The target is the ethyl tert-butyl ether degradation protein EthD.

Target sequence: MIKVSVLYPNKAGVRFDLSYYCNEHMEIVRECLGAACKGIAVDAAISSDPLQPYCAIGHLFFDSVEVFQQAFAPHAERIMGDLPNFTDSQPLVQISDVLMAP

Starting binder: GAELVRRYRALAQRVVEVRYSEEARRLADRFYEAAERAKDPEDAEEAAGEVYVLLMLGRQNRAVAEAIRKRVKKWKNPELKEIAREIFELVLSQ

All structures and binding outcomes here are computed predictions, not measurements.

Say we engineer L57Q into the binder, whose Leu57 rests against the target's Phe68 and Val93. Gain, loss, or no real change in predicted binding?

Result: A large loss, with no reliable bound structure. A polar amide probably suits this hydrophobic patch poorly. The starting binder remains the reference, the best design so far, on which each step builds.

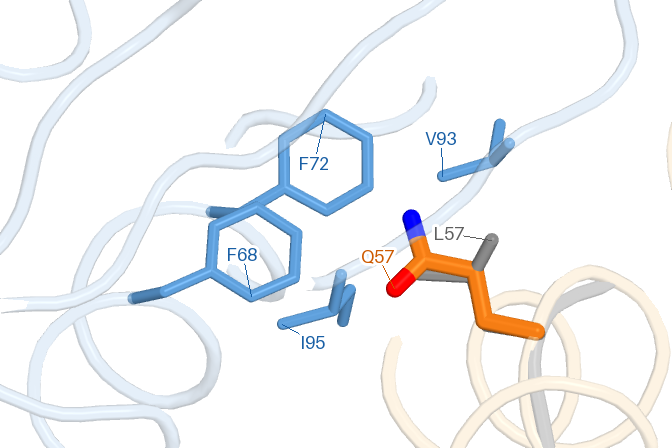
L57Q overlaid on the reference pose near target Phe68 and Val93, with the old side chain gray, the new one orange and target residues blue. Only one of the repeated predictions is pictured each time, with dashes for its possible hydrogen bonds; the text goes by what most predictions agree on, which may be fewer bonds.

Binder Leu4 and Tyr8 touch target Glu77, Tyr8 also meets Ala76, and Arg14 grazes Gln90. With L4N, Y8M and R14T, plus L57I at the Phe68 patch, is the binder predicted to become less sticky?

Result: Yes, much less sticky. It cannot be placed with confidence, so the contacts cannot tell us which substitution is responsible.

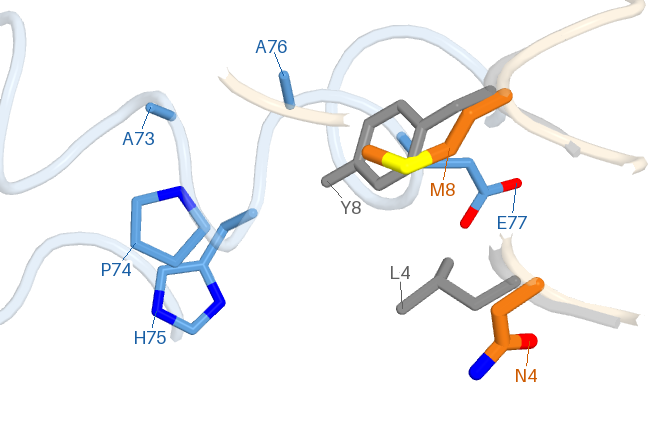
Y8M and L4N overlaid near target Ala76 and Glu77.

Binder Leu11 lies against target Glu77. Gain, loss or no change from L11K?

Result: A large predicted loss, with no settled pose. Lysine beside glutamate sounds attractive, but this position probably needs leucine's nonpolar packing more than an opposite charge.

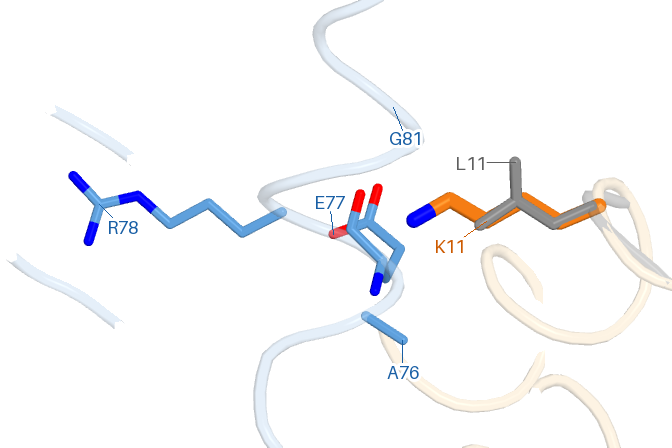
L11K overlaid near target Glu77 and Arg78.

Suppose we introduce Y52G and A63T, where binder Tyr52 covers target Ala76 and Met80, and binder Ala63 meets Val65. Gain, loss, or no real change?

Result: A predicted loss, and the placement is uncertain. Glycine removes the aromatic ring and may loosen the helix, though threonine could contribute too.

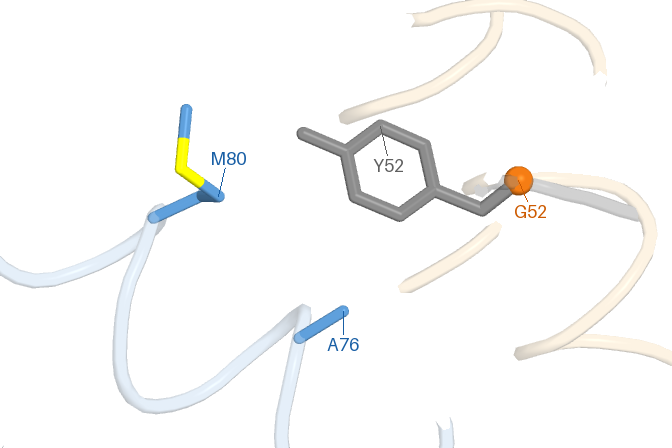
Y52G beside target Ala76 and Met80.

Binder Leu11 touches target Glu77, Leu57 touches Phe68 and Val93, and Val64 and Ala67 touch Gln69. Do L11M, L57R, V64A and A67K make the modelled binder less sticky?

Result: Yes, far less, with no dependable pose. Arginine's charge on the hydrophobic patch is a plausible cause, but this step does not isolate it.

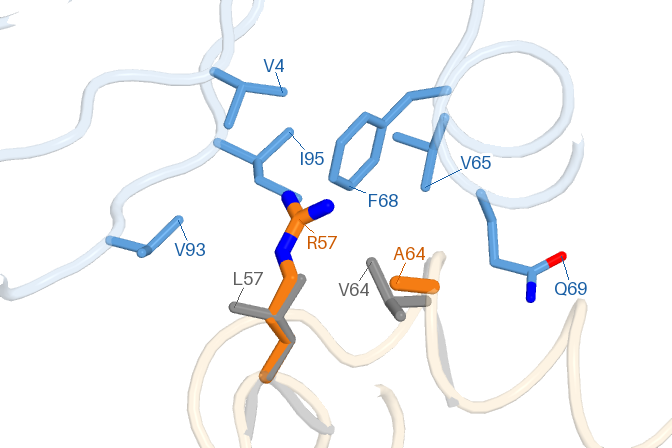
L57R and V64A overlaid near target Phe68, Gln69 and Val93.

Gain, loss or no change from Y52S and V53W? Binder Tyr52 sits on target Ala76 and Met80, and its neighbour Val53 on Phe72 and Ala73.

Result: A large predicted loss. No convincing complex emerges; serine may leave a gap, while tryptophan may crowd a space that fits valine.

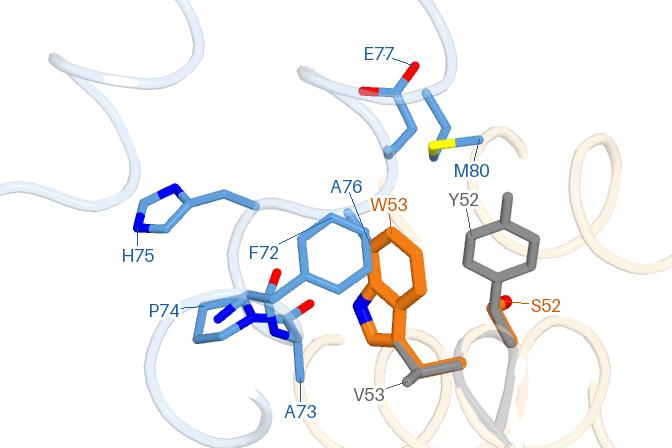
V53W and Y52S overlaid near target Phe72, Ala73, Ala76 and Met80.

Say we make R7K, V18H, Y52V and N61F. Binder Arg7 contacts target Glu77, Val18 brushes Gln90, Tyr52 covers Ala76 and Met80, and Asn61, in a loop, meets Ile95. Gain, loss, or no real change?

Result: A large predicted loss, again without a trustworthy pose. Removing Tyr52 is a recurring suspect, though any of these substitutions could matter.

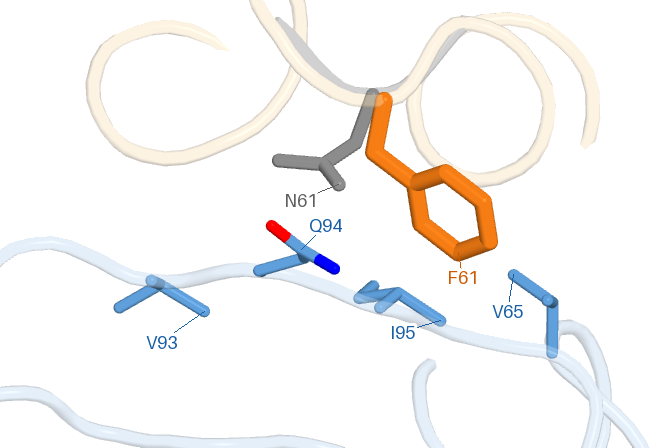
N61F overlaid near target Val93, Gln94 and Ile95.

Binder Arg14 only skims target Gln90. With R14K, does the binder become less sticky?

Result: No, it is predicted to be about equally sticky. Lysine skims Gln90 too and keeps the positive charge, which probably explains the tolerance. The reference stays unchanged.

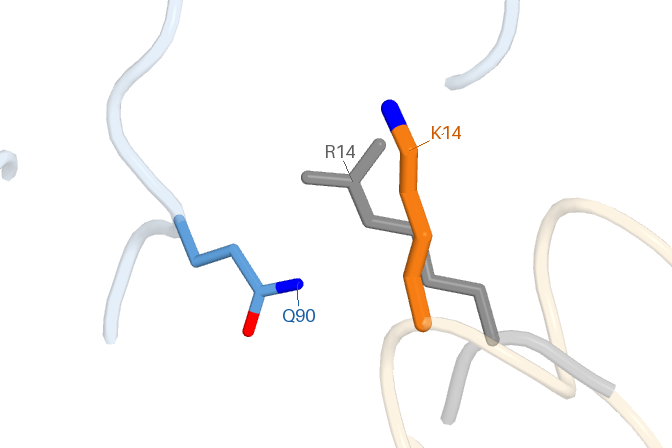
R14K beside target Gln90.

Gain, loss or no change from R14K together with A67L? Binder Arg14 grazes target Gln90, while Ala67, on the fourth helix, touches target Gln69.

Result: A predicted gain. Lys14 still grazes Gln90, but Leu67 reaches target Val65 and Glu66 as well as Gln69. Since R14K alone makes little difference, leucine's broader packing probably supplies the benefit. Both substitutions enter the reference.

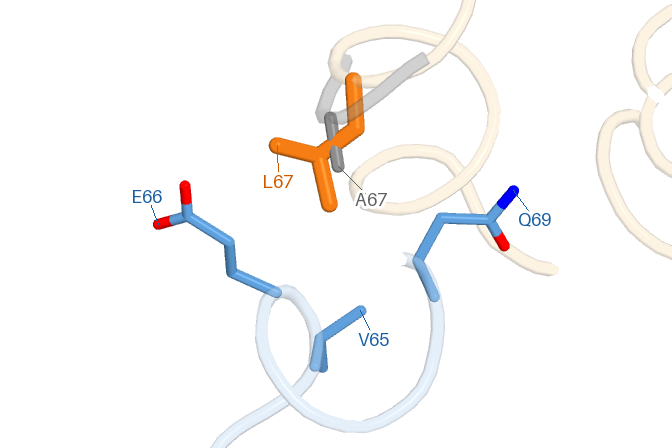
A67L beside target Val65, Glu66 and Gln69.

Suppose we engineer L4H, M56Y, Q60I and N61Y. Binder Leu4 meets target Glu77, Met56 meets Met80, Gln60 brushes Val93, and Asn61 meets Ile95. Gain, loss, or no real change?

Result: A large predicted loss. The added rings may crowd the interface, but without a reliable pose the cause stays open.

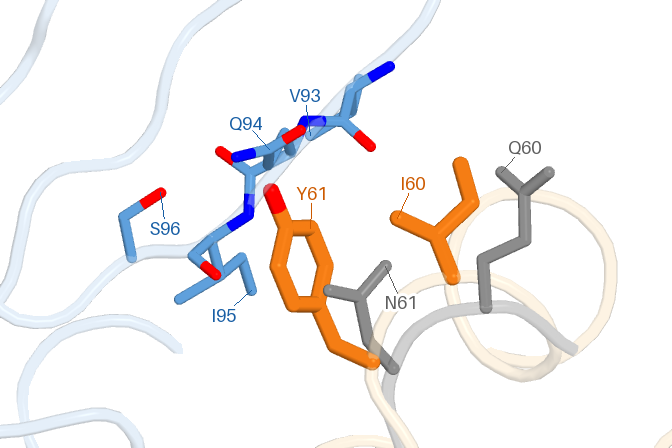
N61Y and Q60I overlaid near target Val93, Gln94 and Ile95.

Met56, on the binder's third helix, leans on target Met80. With M56F alone, does the binder become less sticky?

Result: No, it is predicted to become stickier. Phe56 keeps Met80 and adds target Val93, so its rigid, nonpolar ring seems to bridge two hydrophobic side chains. M56F joins the reference.

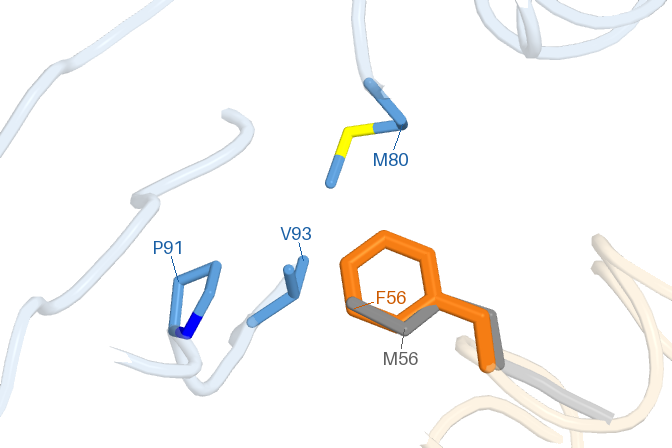
M56F beside target Met80, Pro91 and Val93.

Binder Leu4 and Leu11 contact target Glu77, and Leu11 also reaches Met80. Binder Lys14 grazes Pro84 and Gln90, and Arg71 grazes Gln69. Gain, loss or no change from L4H, L11M, K14L and R71L?

Result: A large predicted loss. His4 stays against Glu77 and adds a hydrogen bond to it, Met11 keeps both partners, and binder Val53 picks up target Ala73. Leu14 brushes only Gln90, and Leu71 has no lasting contact. These modest shifts do not explain the loss, and they show that an added hydrogen bond guarantees nothing.

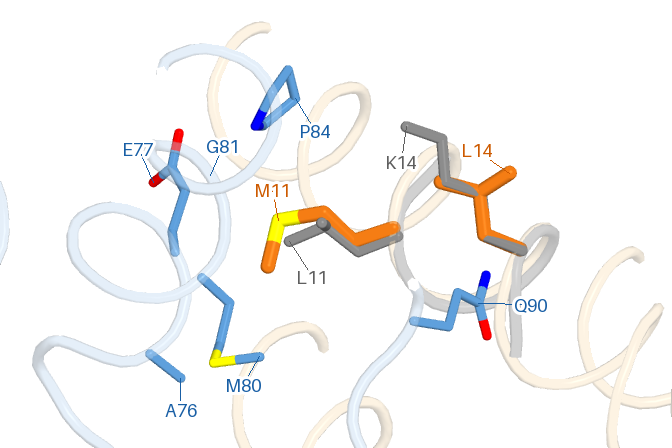
L11M and K14L near target Glu77, Met80, Pro84 and Gln90.

Say we introduce A10K, R25K, G49A and K70E, all at binder positions with no persistent target contact. Gain, loss, or no real change?

Result: A predicted gain. Of the new residues, only Ala49 reaches the target, lightly touching Ala73, and binder Val53 also settles against Ala73. Replacing glycine may steady the third helix, but no substitution can be credited alone. All four pass into the reference.

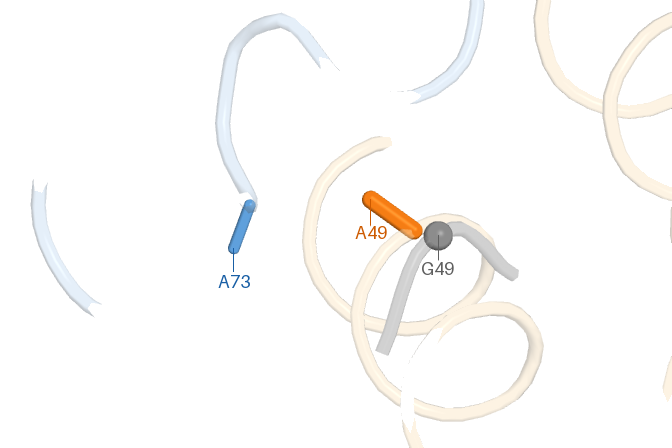
G49A beside target Ala73.

Binder Leu4, Arg7 and Tyr8 now press against target Glu77, with a salt bridge from Arg7 and a hydrogen bond from Tyr8 to its backbone. Tyr8 also meets target Ala76, and binder Phe56 spans Met80 and Val93. With L4S, R7G, Y8K and F56L, is the binder less sticky?

Result: Yes, far less in the prediction. Ser4 and Gly7 hardly reach Glu77. Lys8 lies against it and forms a salt bridge, but loses Ala76 and the backbone bond, while Leu56 keeps Met80 and trades Val93 for target Phe72. A replacement salt bridge apparently cannot offset so much lost packing.

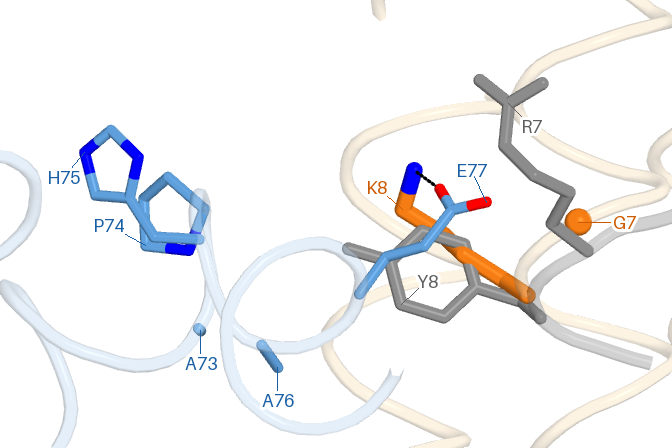
Y8K and R7G near target Ala76 and Glu77.

Gain, loss or no change from L4G and L67M? Binder Leu4 rests on target Glu77, and Leu67 on Val65, Glu66 and Gln69.

Result: A large predicted loss. Gly4 has no stable contact, and Met67 keeps Val65 and Glu66 but drops Gln69. Thinner packing at either site could be responsible.

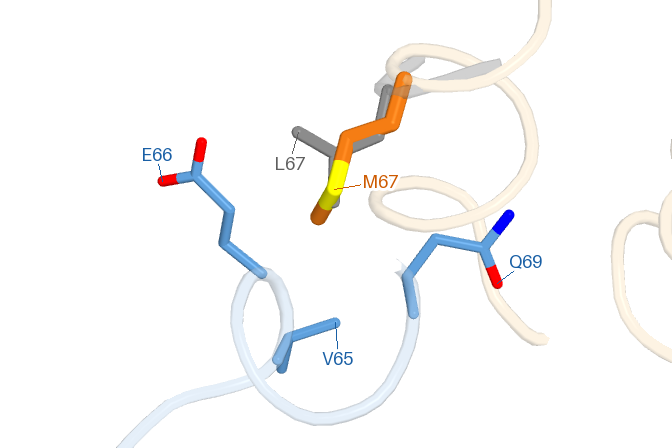
L67M beside target Val65, Glu66 and Gln69.

Suppose we make Y52Q and L57D, where binder Tyr52 covers target Ala76 and Met80, and Leu57 covers Phe68 and Val93. Gain, loss, or no real change?

Result: A large predicted loss, with no credible bound arrangement. An amide and a carboxylate would probably give up water on these hydrophobic surfaces and get little in return.

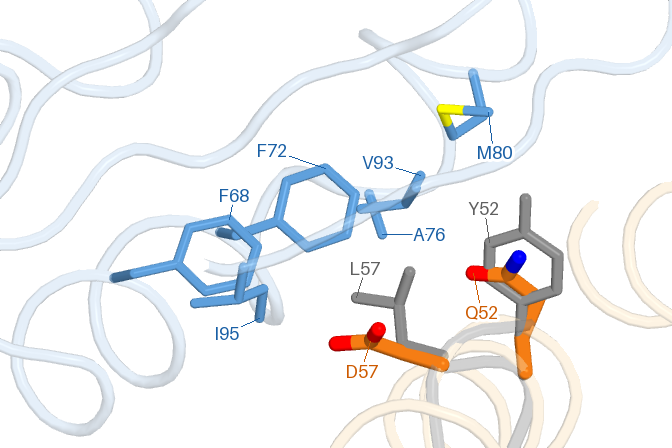
L57D and Y52Q overlaid near target Phe68, Ala76, Met80 and Val93.

The best design carries R14K, A67L, M56F, A10K, R25K, G49A and K70E. It is predicted to bind far better than the start, with a confidently modelled interface.

Final binder: GAELVRRYRKLAQKVVEVRYSEEAKRLADRFYEAAERAKDPEDAEEAAAEVYVLLFLGRQNRAVAELIRERVKKWKNPELKEIAREIFELVLSQ

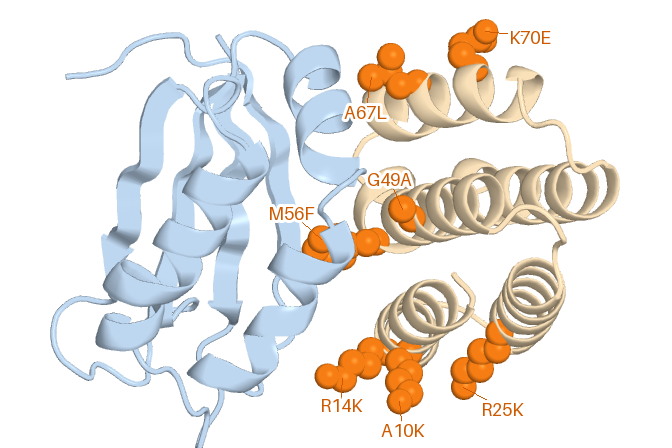
The final complex, with the target pale blue, the binder pale orange and side chains that differ from the start as orange spheres.

So what does EthD want from a binder? The predictions favor a hydrophobic third helix: Tyr52 on target Ala76 and Met80, Val53 on Phe72 and Ala73, Phe56 across Met80 and Val93, and Leu57 on Phe68 and Val93. Single substitutions support Phe56 and Leu57, whereas the case for Tyr52 and Val53 rests on combined ones.

On the binder's first helix, they favor surrounding target Glu77 with nonpolar Leu4 and Leu11, a salt bridge from Arg7, and a hydrogen bond from Tyr8. On the fourth, they favor Leu67 spanning target Val65, Glu66 and Gln69. Binder Ile68 on Gln69, Asn61 on Ile95 and a hydrogen bond from Arg19 to the backbone of target Pro91 complete the modelled interface.

The predictions disfavor lysine at binder position 11 and polar or charged residues at 57. Every variant that replaces Leu4, Arg7, Tyr8 or Tyr52 also fares worse, so keeping them is prudent, although none is tested alone.